Q: The target is nitrogen regulatory protein P-II from Sebaldella: MKEVKILFASYLLDTVVSEIKESGVERYLILSKITGQWRKDLKHFDNHVWPGTDSMLLLIVEDEQAQEIVDVVRKIKDDLSDRIALAVIVTPIDAVVF

The starting binder is a nanobody, numbered sequentially along its chain: QVQLQESGGGLVQAGGSLRLSCAASGRTLFLQVMGWFRQAPGKEREFVATISLSGGSTYYTDSVKGRFTISRDNAKNTVYLQMNSLKPDDTAVYYCAASVVPFGPYSEEDFYDYWGQGTQVTVSS

Folding the sequences together gives this model.
């Protein structure tokens, strides 16, 4: 099993959730109102200088499904402007209890 | 990718009305803003109107306020420009534009990521 973290600008939440549901994801958590900097010209600090926030989805999925999610994110980045704040991180899970 | 297709242009007498449509296709779920620019013969392309696709907020250049209305049909991925009380000065090629980010200088061309081919509007006296 893998832990998958998908990070993105908060305005993308409904769209990202829709995309991962097409991959069959049922279990996810949403972390909201994240602030920070992706790069010098892409920052979200929820103020009038750098408006907006980021969000994160935390997923616990099987290895095959994790690969599908990575492939989806890669396709989105290839198809759209590089101004979209979107990333995915995949880490192995040694143990999980539900 | 996203593709934009304008329609509804044509010839109209001064004081008349036209409704332009812009249909978006492709990965449209990431679009945040859509709008209209126009280019008259011998002039630079200028901002006309824009609409936020999430909140429905609208912005207009001063010369069209009160005469033009921008709107969206989310189910059809289409935006409209209702142009009333048309003047000869409104004669131009009208271009649809779209952005994948929700905030920025809406009147500037480099804010927009995708552009249509344009539709001709001619207003005769």
């Amino acid at each position: 099993m893998k832990e998958v973290k998908i990070l993105f600008a908060s305005y993308l939440l409904d769209t990202v959730v829709s995309e991962i549901k097409e991959s069959g994801v049922e279990r996810y958590l949403i972390l909201s109102k994240i602030t920070g900097q992706w790069r010098k010209d892409l920052k979200h600090f929820d103020n009038h200088v750098w408006p907006g926030t980021d969000s994160m989805l935390l997923l616990i999925v099987e290895d095959e499904q994790a690969q599908e999610i990575v492939d989806v994110v890669r396709k989105i980045k290839d198809d759209l402007s590089d101004r979209i704040a979107l990333a995915v991180i995949v880490t192995p899970i040694d143990a999980v209890v539900f | 990718q996203v593709q934009l297709q304008e329609s509804g242009g044509g010839l109209v007498q001064a004081g008349g009305s036209l409704r332009l449509s812009c249909a978006a296709s492709g990965r449209t779920l990431f679009l945040q803003v859509m709008g209209w620019f126009r280019q008259a013969p011998g002039k630079e392309r200028e901002f006309v109107a824009t609409i936020s696709l999430s909140g429905g907020s609208t912005y207009y250049t001063d010369s069209v306020k009160g005469r033009f209305t921008i709107s969206r049909d989310n189910a059809k991925n289409t935006v409209y420009l209702q142009m009333n009380s048309l003047k000869p000065d409104d004669t131009a090629v009208y271009y649809c534009a779209a952005s994948v980010v929700p905030f920025g200088p809406y009147s500037e061309e480099d804010f927009y990521d995708y552009w249509g081919q344009g539709t001709q509007v001619t207003v005769s006296s």

Where do they meet?

A: Every structure and outcome here is a computational prediction, not an assay result. The site spans the target's helical residues Tyr11, Leu12, Thr15, Glu19, Ile76 and Asp79, and a loop carrying Leu80, Ser81, Arg83 and Ile84. The nanobody's CDR1 loop covers a hydrophobic patch and nearby acids, while CDR3 meets target Tyr11 and that loop.

Q: One candidate swaps phenylalanine 30 to serine in CDR1, with valine 100 to threonine and aspartate 113 to glutamine in CDR3. Phe30 rests on the target's Leu12, Thr15, Ile76, Leu80 and Ile84. Val100 touches target Ile84 and hydrogen-bonds through its backbone to Tyr11, while Asp113 bonds to target Ser81 and Arg83. What happens?

A: Predicted binding is weaker, with no reliable placement on the target. Losing a hydrophobic anchor and a salt bridge could both matter, but their effects cannot be separated.

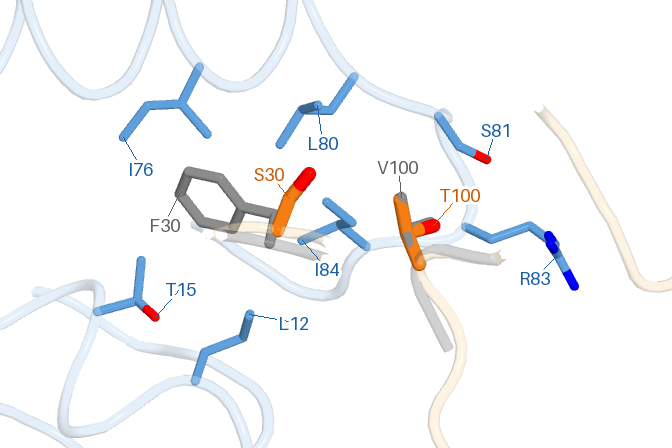
Phenylalanine 30 to serine and valine 100 to threonine, overlaid on the earlier pose near target Leu12, Ile76 and Ile84, with old side chains gray, new ones orange and target residues blue. Only one of the repeated predictions is pictured each time, with dashes for its possible hydrogen bonds; the discussion ignores those that don't recur across predictions.

Q: What about phenylalanine 111 to glutamate? This CDR3 residue's backbone hydrogen-bonds to target Arg83.

A: The swap is computed to be unfavorable. An acid beside arginine looks sensible, but the docking is too uncertain to show a pairing or explain the loss.

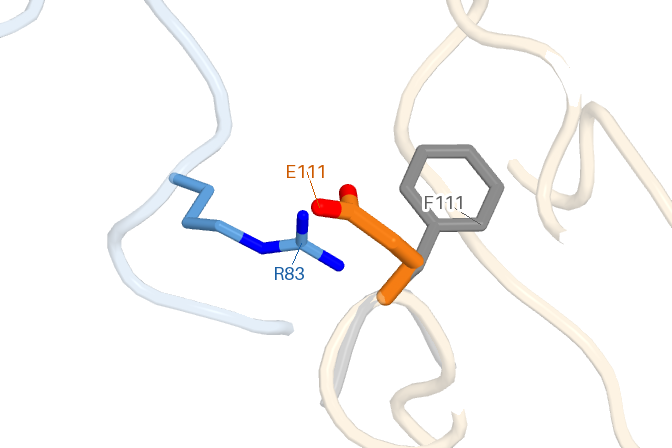
Phenylalanine 111 to glutamate, overlaid on the earlier pose beside target Arg83.

Q: Take phenylalanine 111 to leucine, aspartate 113 to lysine and tyrosine 114 to glycine. Phe111 and Asp113 engage target Arg83, and Tyr114 grazes target Asp79, Leu80 and Ser81.

A: This candidate is predicted to bind more weakly and has no dependable pose. Lysine may contribute by putting a positive charge where an acid meets the target's arginine.

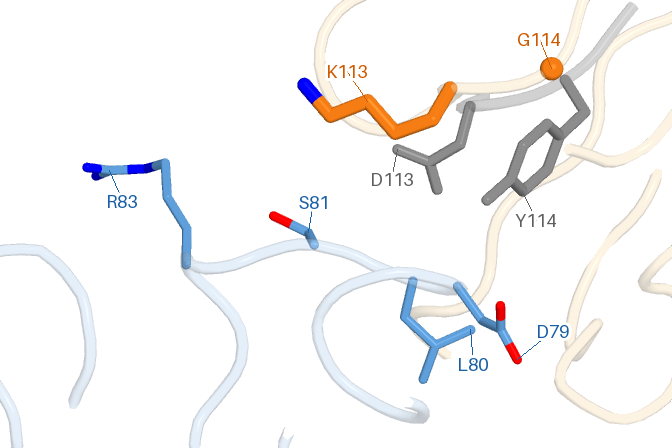
Aspartate 113 to lysine and tyrosine 114 to glycine, with target Asp79, Ser81 and Arg83.

Q: And arginine 27 to asparagine, leucine 29 to phenylalanine and valine 100 to isoleucine? In CDR1, Arg27 forms salt bridges with target Glu19 and Asp79, and Leu29's backbone bonds to target Thr15. Val100 sits against target Ile84.

A: Predicted binding is reduced, and the new contacts are uncertain. Asparagine cannot keep the salt bridges, though either larger side chain might also fit poorly.

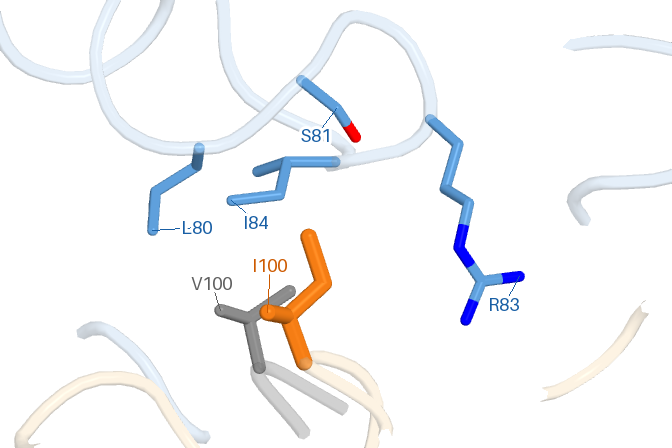
Valine 100 to isoleucine, with target Leu80, Arg83 and Ile84.

Q: Suppose the swaps are valine 100 to phenylalanine, aspartate 113 to serine and tyrosine 114 to phenylalanine. All three old residues lie along the target's stretch from Asp79 to Ile84.

A: The combination is predicted to impair binding, leaving no clear arrangement. Crowding at position 100 or losing the charge facing target Arg83 could be responsible.

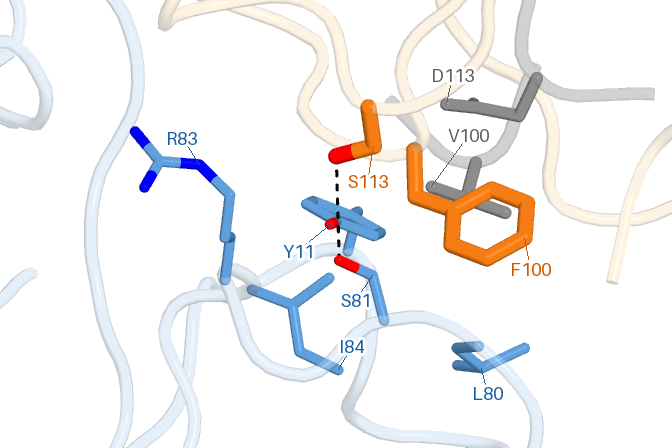
Valine 100 to phenylalanine and aspartate 113 to serine, with target Tyr11, Arg83 and Ile84.

Q: How does tyrosine 114 to glycine fare alone, given its light contact with target Asp79, Leu80 and Ser81?

A: Predicted binding is weaker, with no settled pose. Such slight contact hardly explains that. The tyrosine may support the base of CDR3, which glycine would loosen.

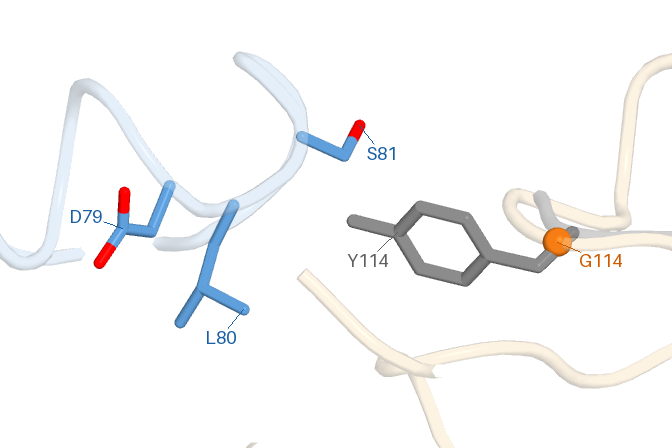
Tyrosine 114 to glycine, with target Asp79, Leu80 and Ser81.

Q: In CDR2, Ser54 has no persistent contact with the target. What does serine 54 to lysine do?

A: It is predicted to improve binding, and this candidate replaces the start as the running best. The longer side chain just brushes target Tyr11, too little to explain the gain convincingly.

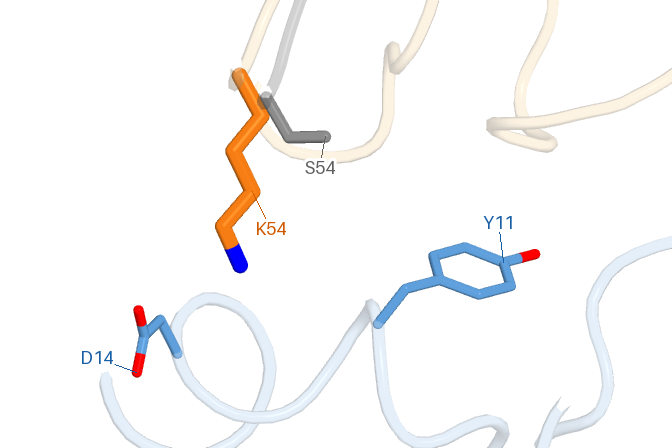
Serine 54 to lysine, with target Tyr11 and Asp14.

Q: Consider valine 100 to alanine, tyrosine 112 to phenylalanine and aspartate 113 to proline, all in CDR3. Val100 contacts target Tyr11 and Ile84, Tyr112 skims target Arg83, and Asp113 holds target Ser81 and Arg83.

A: Predicted binding is much weaker, and no trustworthy complex emerges. Proline removes the acid and constrains the backbone, while alanine offers less packing surface. Either could contribute.

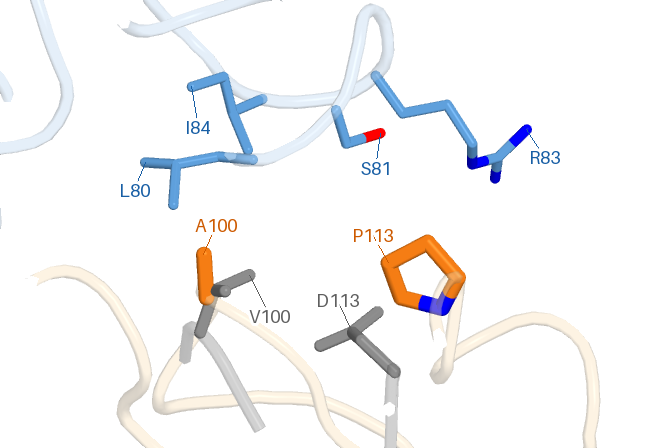
Valine 100 to alanine and aspartate 113 to proline, with target Ser81, Arg83 and Ile84.

Q: What about phenylalanine 30 to tryptophan? Here Phe30 lies against target Leu12, Thr15, Glu19, Ile76, Leu80 and Ile84.

A: This candidate is predicted to bind more tightly and becomes the running best. Trp30 keeps the hydrophobic contacts, reaches target Leu86 and hydrogen-bonds to target Glu19. Its larger ring probably fills the patch better, while the ring NH suits the acid at the edge. The gain comes despite a lost backbone hydrogen bond between nanobody Gln1 and target Asp79.

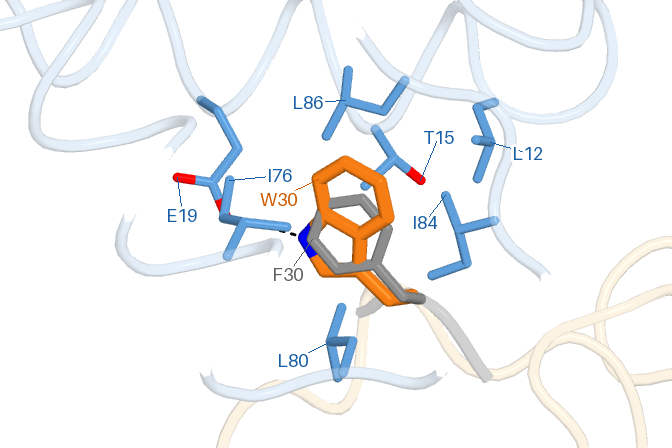
Phenylalanine 30 to tryptophan, with target Leu12, Glu19, Ile76, Leu80, Ile84 and Leu86.

Q: In CDR3, Pro102 leans on target Tyr11. What comes of proline 102 to threonine?

A: Predicted binding is sharply reduced, and the placement becomes unreliable. Proline likely both shapes the loop and presents a nonpolar ring to the tyrosine, roles threonine would fill poorly.

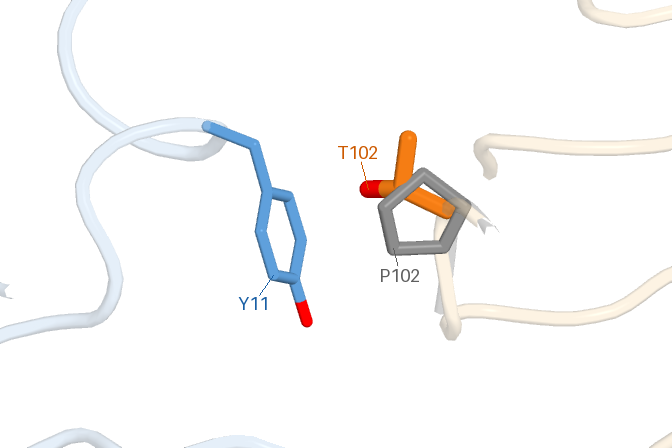
Proline 102 to threonine, overlaid on the earlier pose beside target Tyr11.

Q: Another candidate has tryptophan 30 to histidine, serine 99 to lysine and valine 101 to tyrosine. Trp30 occupies the hydrophobic patch, while in CDR3 Ser99 hydrogen-bonds to target Arg83 and Val101 presses against it.

A: It is predicted to bind far more weakly, with no credible pose. Histidine is smaller and more polar than tryptophan, and lysine could repel the arginine, but neither is tested alone.

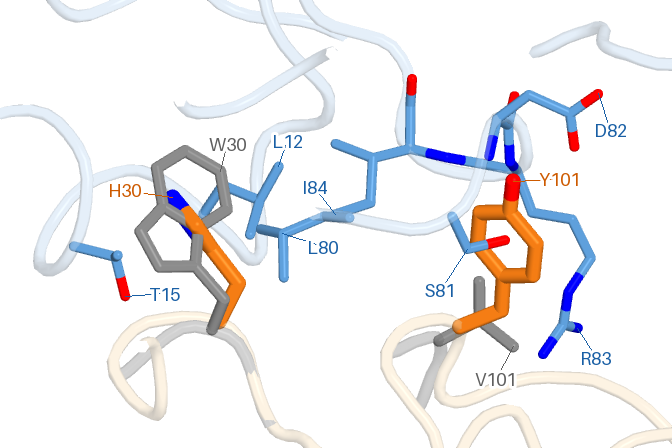
Tryptophan 30 to histidine and valine 101 to tyrosine, overlaid on the earlier pose near target Leu12, Arg83 and Ile84.

Q: And leucine 29 to phenylalanine by itself? Leu29 bonds to target Thr15 through its backbone.

A: The swap is computed to be strongly unfavorable, and the docking is unresolved. Phenylalanine has the same backbone groups, so its bulky ring may instead disturb how CDR1 sits.

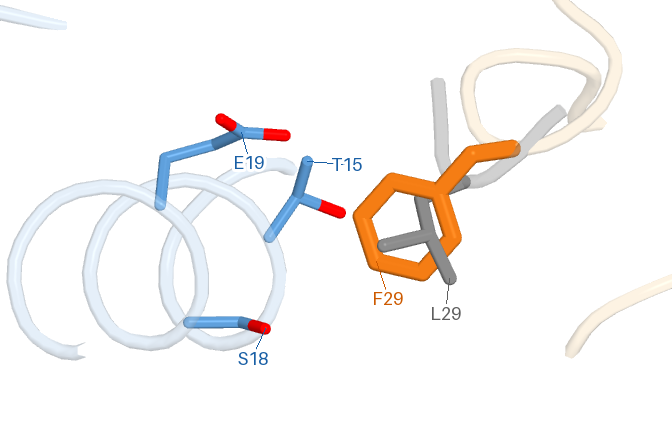
Leucine 29 to phenylalanine, with target Thr15, Ser18 and Glu19.

Q: What if leucine 29 to phenylalanine joins proline 102 to threonine and tyrosine 114 to arginine? The old residues meet target Thr15, Tyr11 and, by a hydrogen bond, the backbone of Asp79, respectively.

A: Predicted binding is much weaker, again without a firm pose. The first two swaps are each very costly alone, so this says little about the arginine.

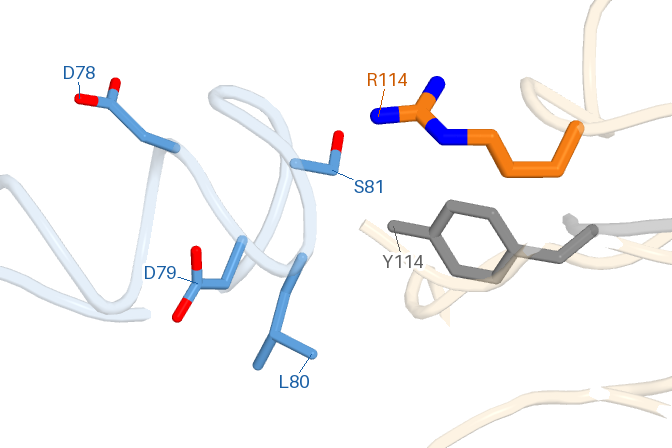
Tyrosine 114 to arginine, with target Asp78, Asp79, Leu80 and Ser81.

Q: Take arginine 27 to tyrosine and threonine 28 to alanine in CDR1, with serine 57 to aspartate in CDR2. Arg27 pairs with target Glu19 and Asp79 and touches Ile76 and Leu80, but lies near the target's positive Lys75. Thr28 and Ser57 make no lasting contact.

A: Predicted binding is stronger, and all three swaps enter the running best. Tyr27 lies against target Ile76, Asp79 and Leu80 and hydrogen-bonds to Asp79, while Ala28 and Asp57 stay off the target. A neutral ring may suit this mixed surface by keeping the packing without repelling the lysine, though its share of the gain is not isolated.

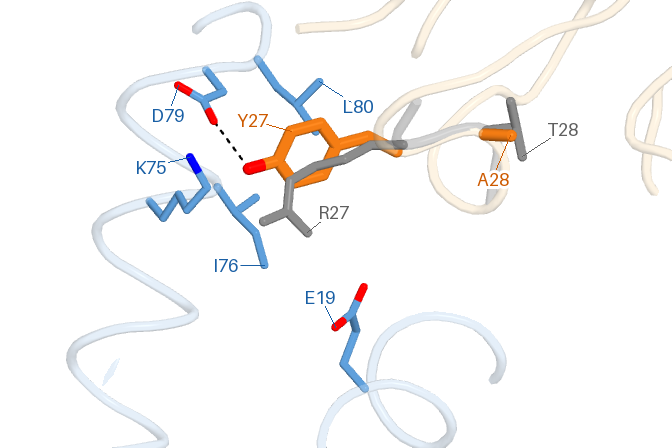
Arginine 27 to tyrosine and threonine 28 to alanine, with target Glu19, Lys75, Ile76, Asp79 and Leu80.

Q: What about serine 52 to alanine and glycine 55 to aspartate, at CDR2 positions with no steady target contact, plus phenylalanine 111 to glutamate, where the backbone bonds to target Arg83?

A: Predicted binding is improved, making this the running best. Glu111 keeps the backbone bond and adds a salt bridge to Arg83. Nanobody Val100 now also touches that arginine, and nanobody Phe103 meets target Tyr11 and Pro51. Ala52 and Asp55 form no regular contacts. Since Glu111 alone is unfavorable in the starting design, any benefit from it apparently depends on the surrounding sequence.

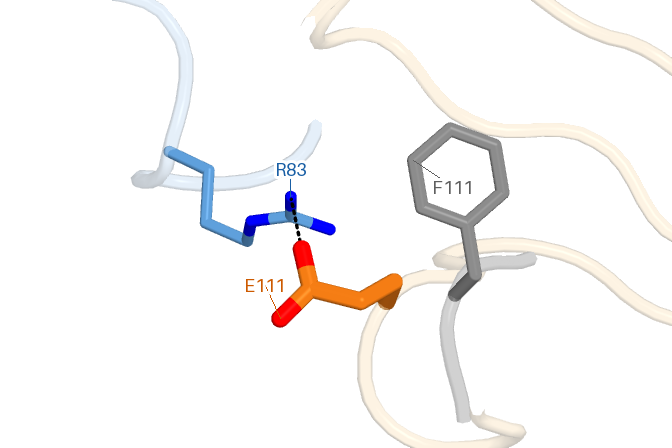
Phenylalanine 111 to glutamate, with target Arg83.

Q: Consider tyrosine 27 to alanine, tyrosine 112 to histidine and tyrosine 114 to tryptophan. Tyr27 covers target Ile76, Asp79 and Leu80, Tyr112 grazes target Arg83, and Tyr114 now bonds to the backbone of target Ser81.

A: Together they are predicted to impair binding severely, and no pose can be trusted. Removing the ring and hydroxyl at position 27 is a plausible cause, but the CDR3 swaps may share the blame.

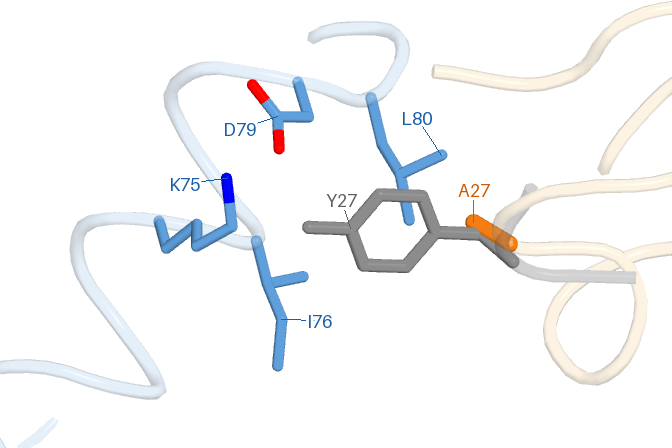
Tyrosine 27 to alanine, overlaid on the earlier pose near target Lys75, Ile76, Asp79 and Leu80.

Q: How about leucine 29 to isoleucine, phenylalanine 103 to isoleucine and tyrosine 112 to asparagine? Leu29 bonds to target Thr15, Phe103 rests on target Tyr11, Pro51 and Gly52, and Tyr112 brushes target Arg83.

A: This candidate is predicted to bind more weakly. Ile29 keeps the backbone bond and adds packing on Thr15, but Ile103 and Asn112 lose touch with the target, and nanobody Val100 leaves Arg83. The CDR3 losses probably outweigh the added contact.

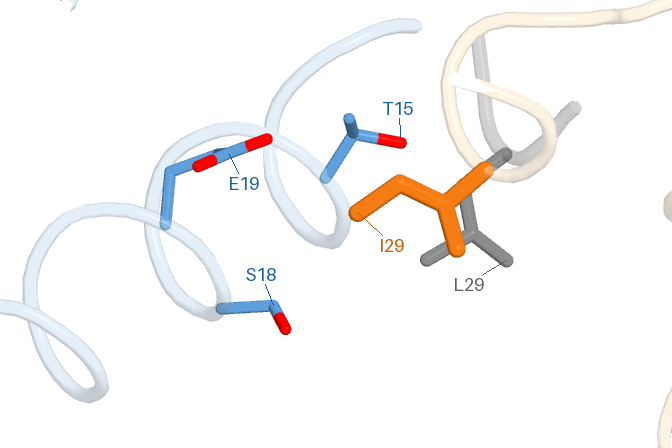
Leucine 29 to isoleucine, with target Thr15, Ser18 and Glu19.

Q: And tyrosine 112 to leucine alone, where the tyrosine only skims target Arg83?

A: Predicted binding is reduced. Leu112 has no stable target contact, and Arg83 loses both its salt bridge with nanobody Glu111 and its packing with Val100. The tyrosine may help hold those partners in position.

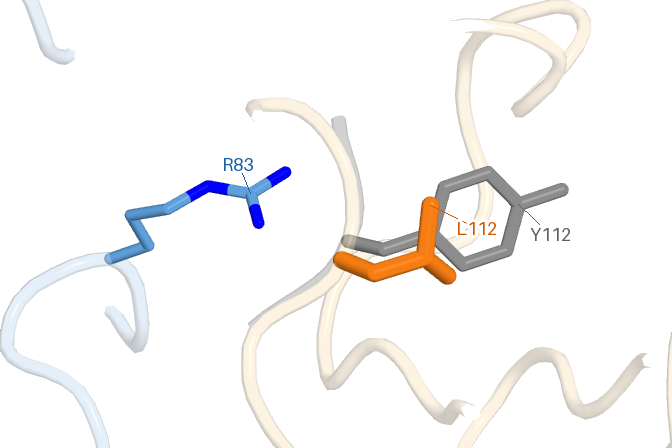
Tyrosine 112 to leucine, with target Arg83.

Q: Suppose the swaps are tyrosine 27 to phenylalanine, glutamate 111 to phenylalanine and tyrosine 112 to phenylalanine. Tyr27 hydrogen-bonds to target Asp79, Glu111 pairs with target Arg83, and Tyr112 lightly touches that arginine.

A: The set is computed to be unfavorable. Phe27 keeps the packing and reaches target Lys75 but cannot bond to Asp79. Phe111 retains only the backbone bond, and Phe112 loses contact. Nanobody Trp30 also loses its bond to target Glu19, and Val100 its contact with Arg83. The rings alone seem unable to replace the polar interactions.

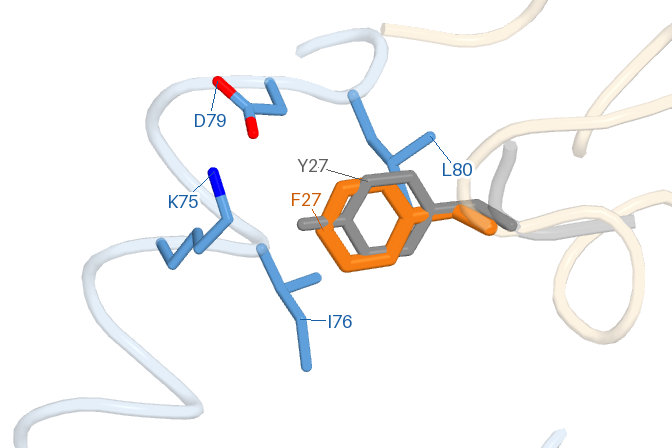
Tyrosine 27 to phenylalanine, with target Lys75, Ile76, Asp79 and Leu80.

Q: Which design is best overall?

A: The one carrying Tyr27, Ala28, Trp30, Ala52, Lys54, Asp55, Asp57 and Glu111. Its predicted binding is far stronger than the start's, and its interface is modelled with confidence. Its sequence is: QVQLQESGGGLVQAGGSLRLSCAASGYALWLQVMGWFRQAPGKEREFVATIALKDGDTYYTDSVKGRFTISRDNAKNTVYLQMNSLKPDDTAVYYCAASVVPFGPYSEEDEYDYWGQGTQVTVSS

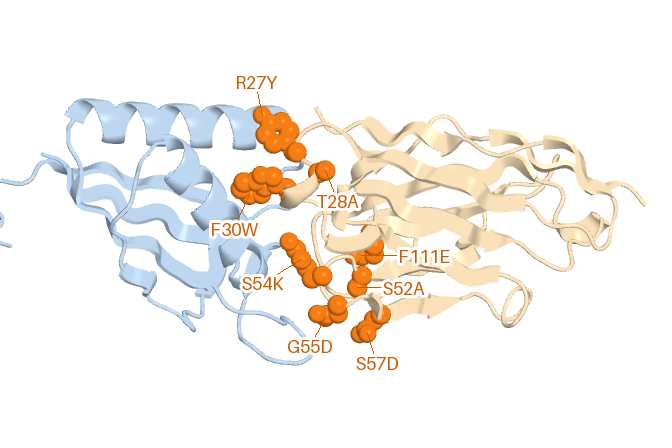
The whole final complex, with the target pale blue, the nanobody pale orange and side chains that differ from the start as orange spheres.

Q: What does this target want from a binder?

A: The predictions favor large aromatics with a hydrogen-bond donor in CDR1. Trp30 fills the target's patch around Leu12, Ile76, Leu80, Ile84 and Leu86 while bonding to Glu19. Tyr27, supported only by combined swaps, covers the edge and bonds to target Asp79.

Around target Arg83 they favor acids, Asp113 and, in this sequence context, Glu111, with Val100 and Val101 providing compact packing. Target Tyr11 suits the rings of Pro102 and Phe103. Lys54 helps for reasons that remain unclear, and Tyr112 and Tyr114 are worth keeping despite their modest contacts.

Single swaps argue against phenylalanine at binder position 29, threonine at 102, leucine at 112 and glycine at 114. Combined swaps suggest, less firmly, avoiding smaller residues at 27 and 30, positive charges near target Arg83, and loss of the acid at 113.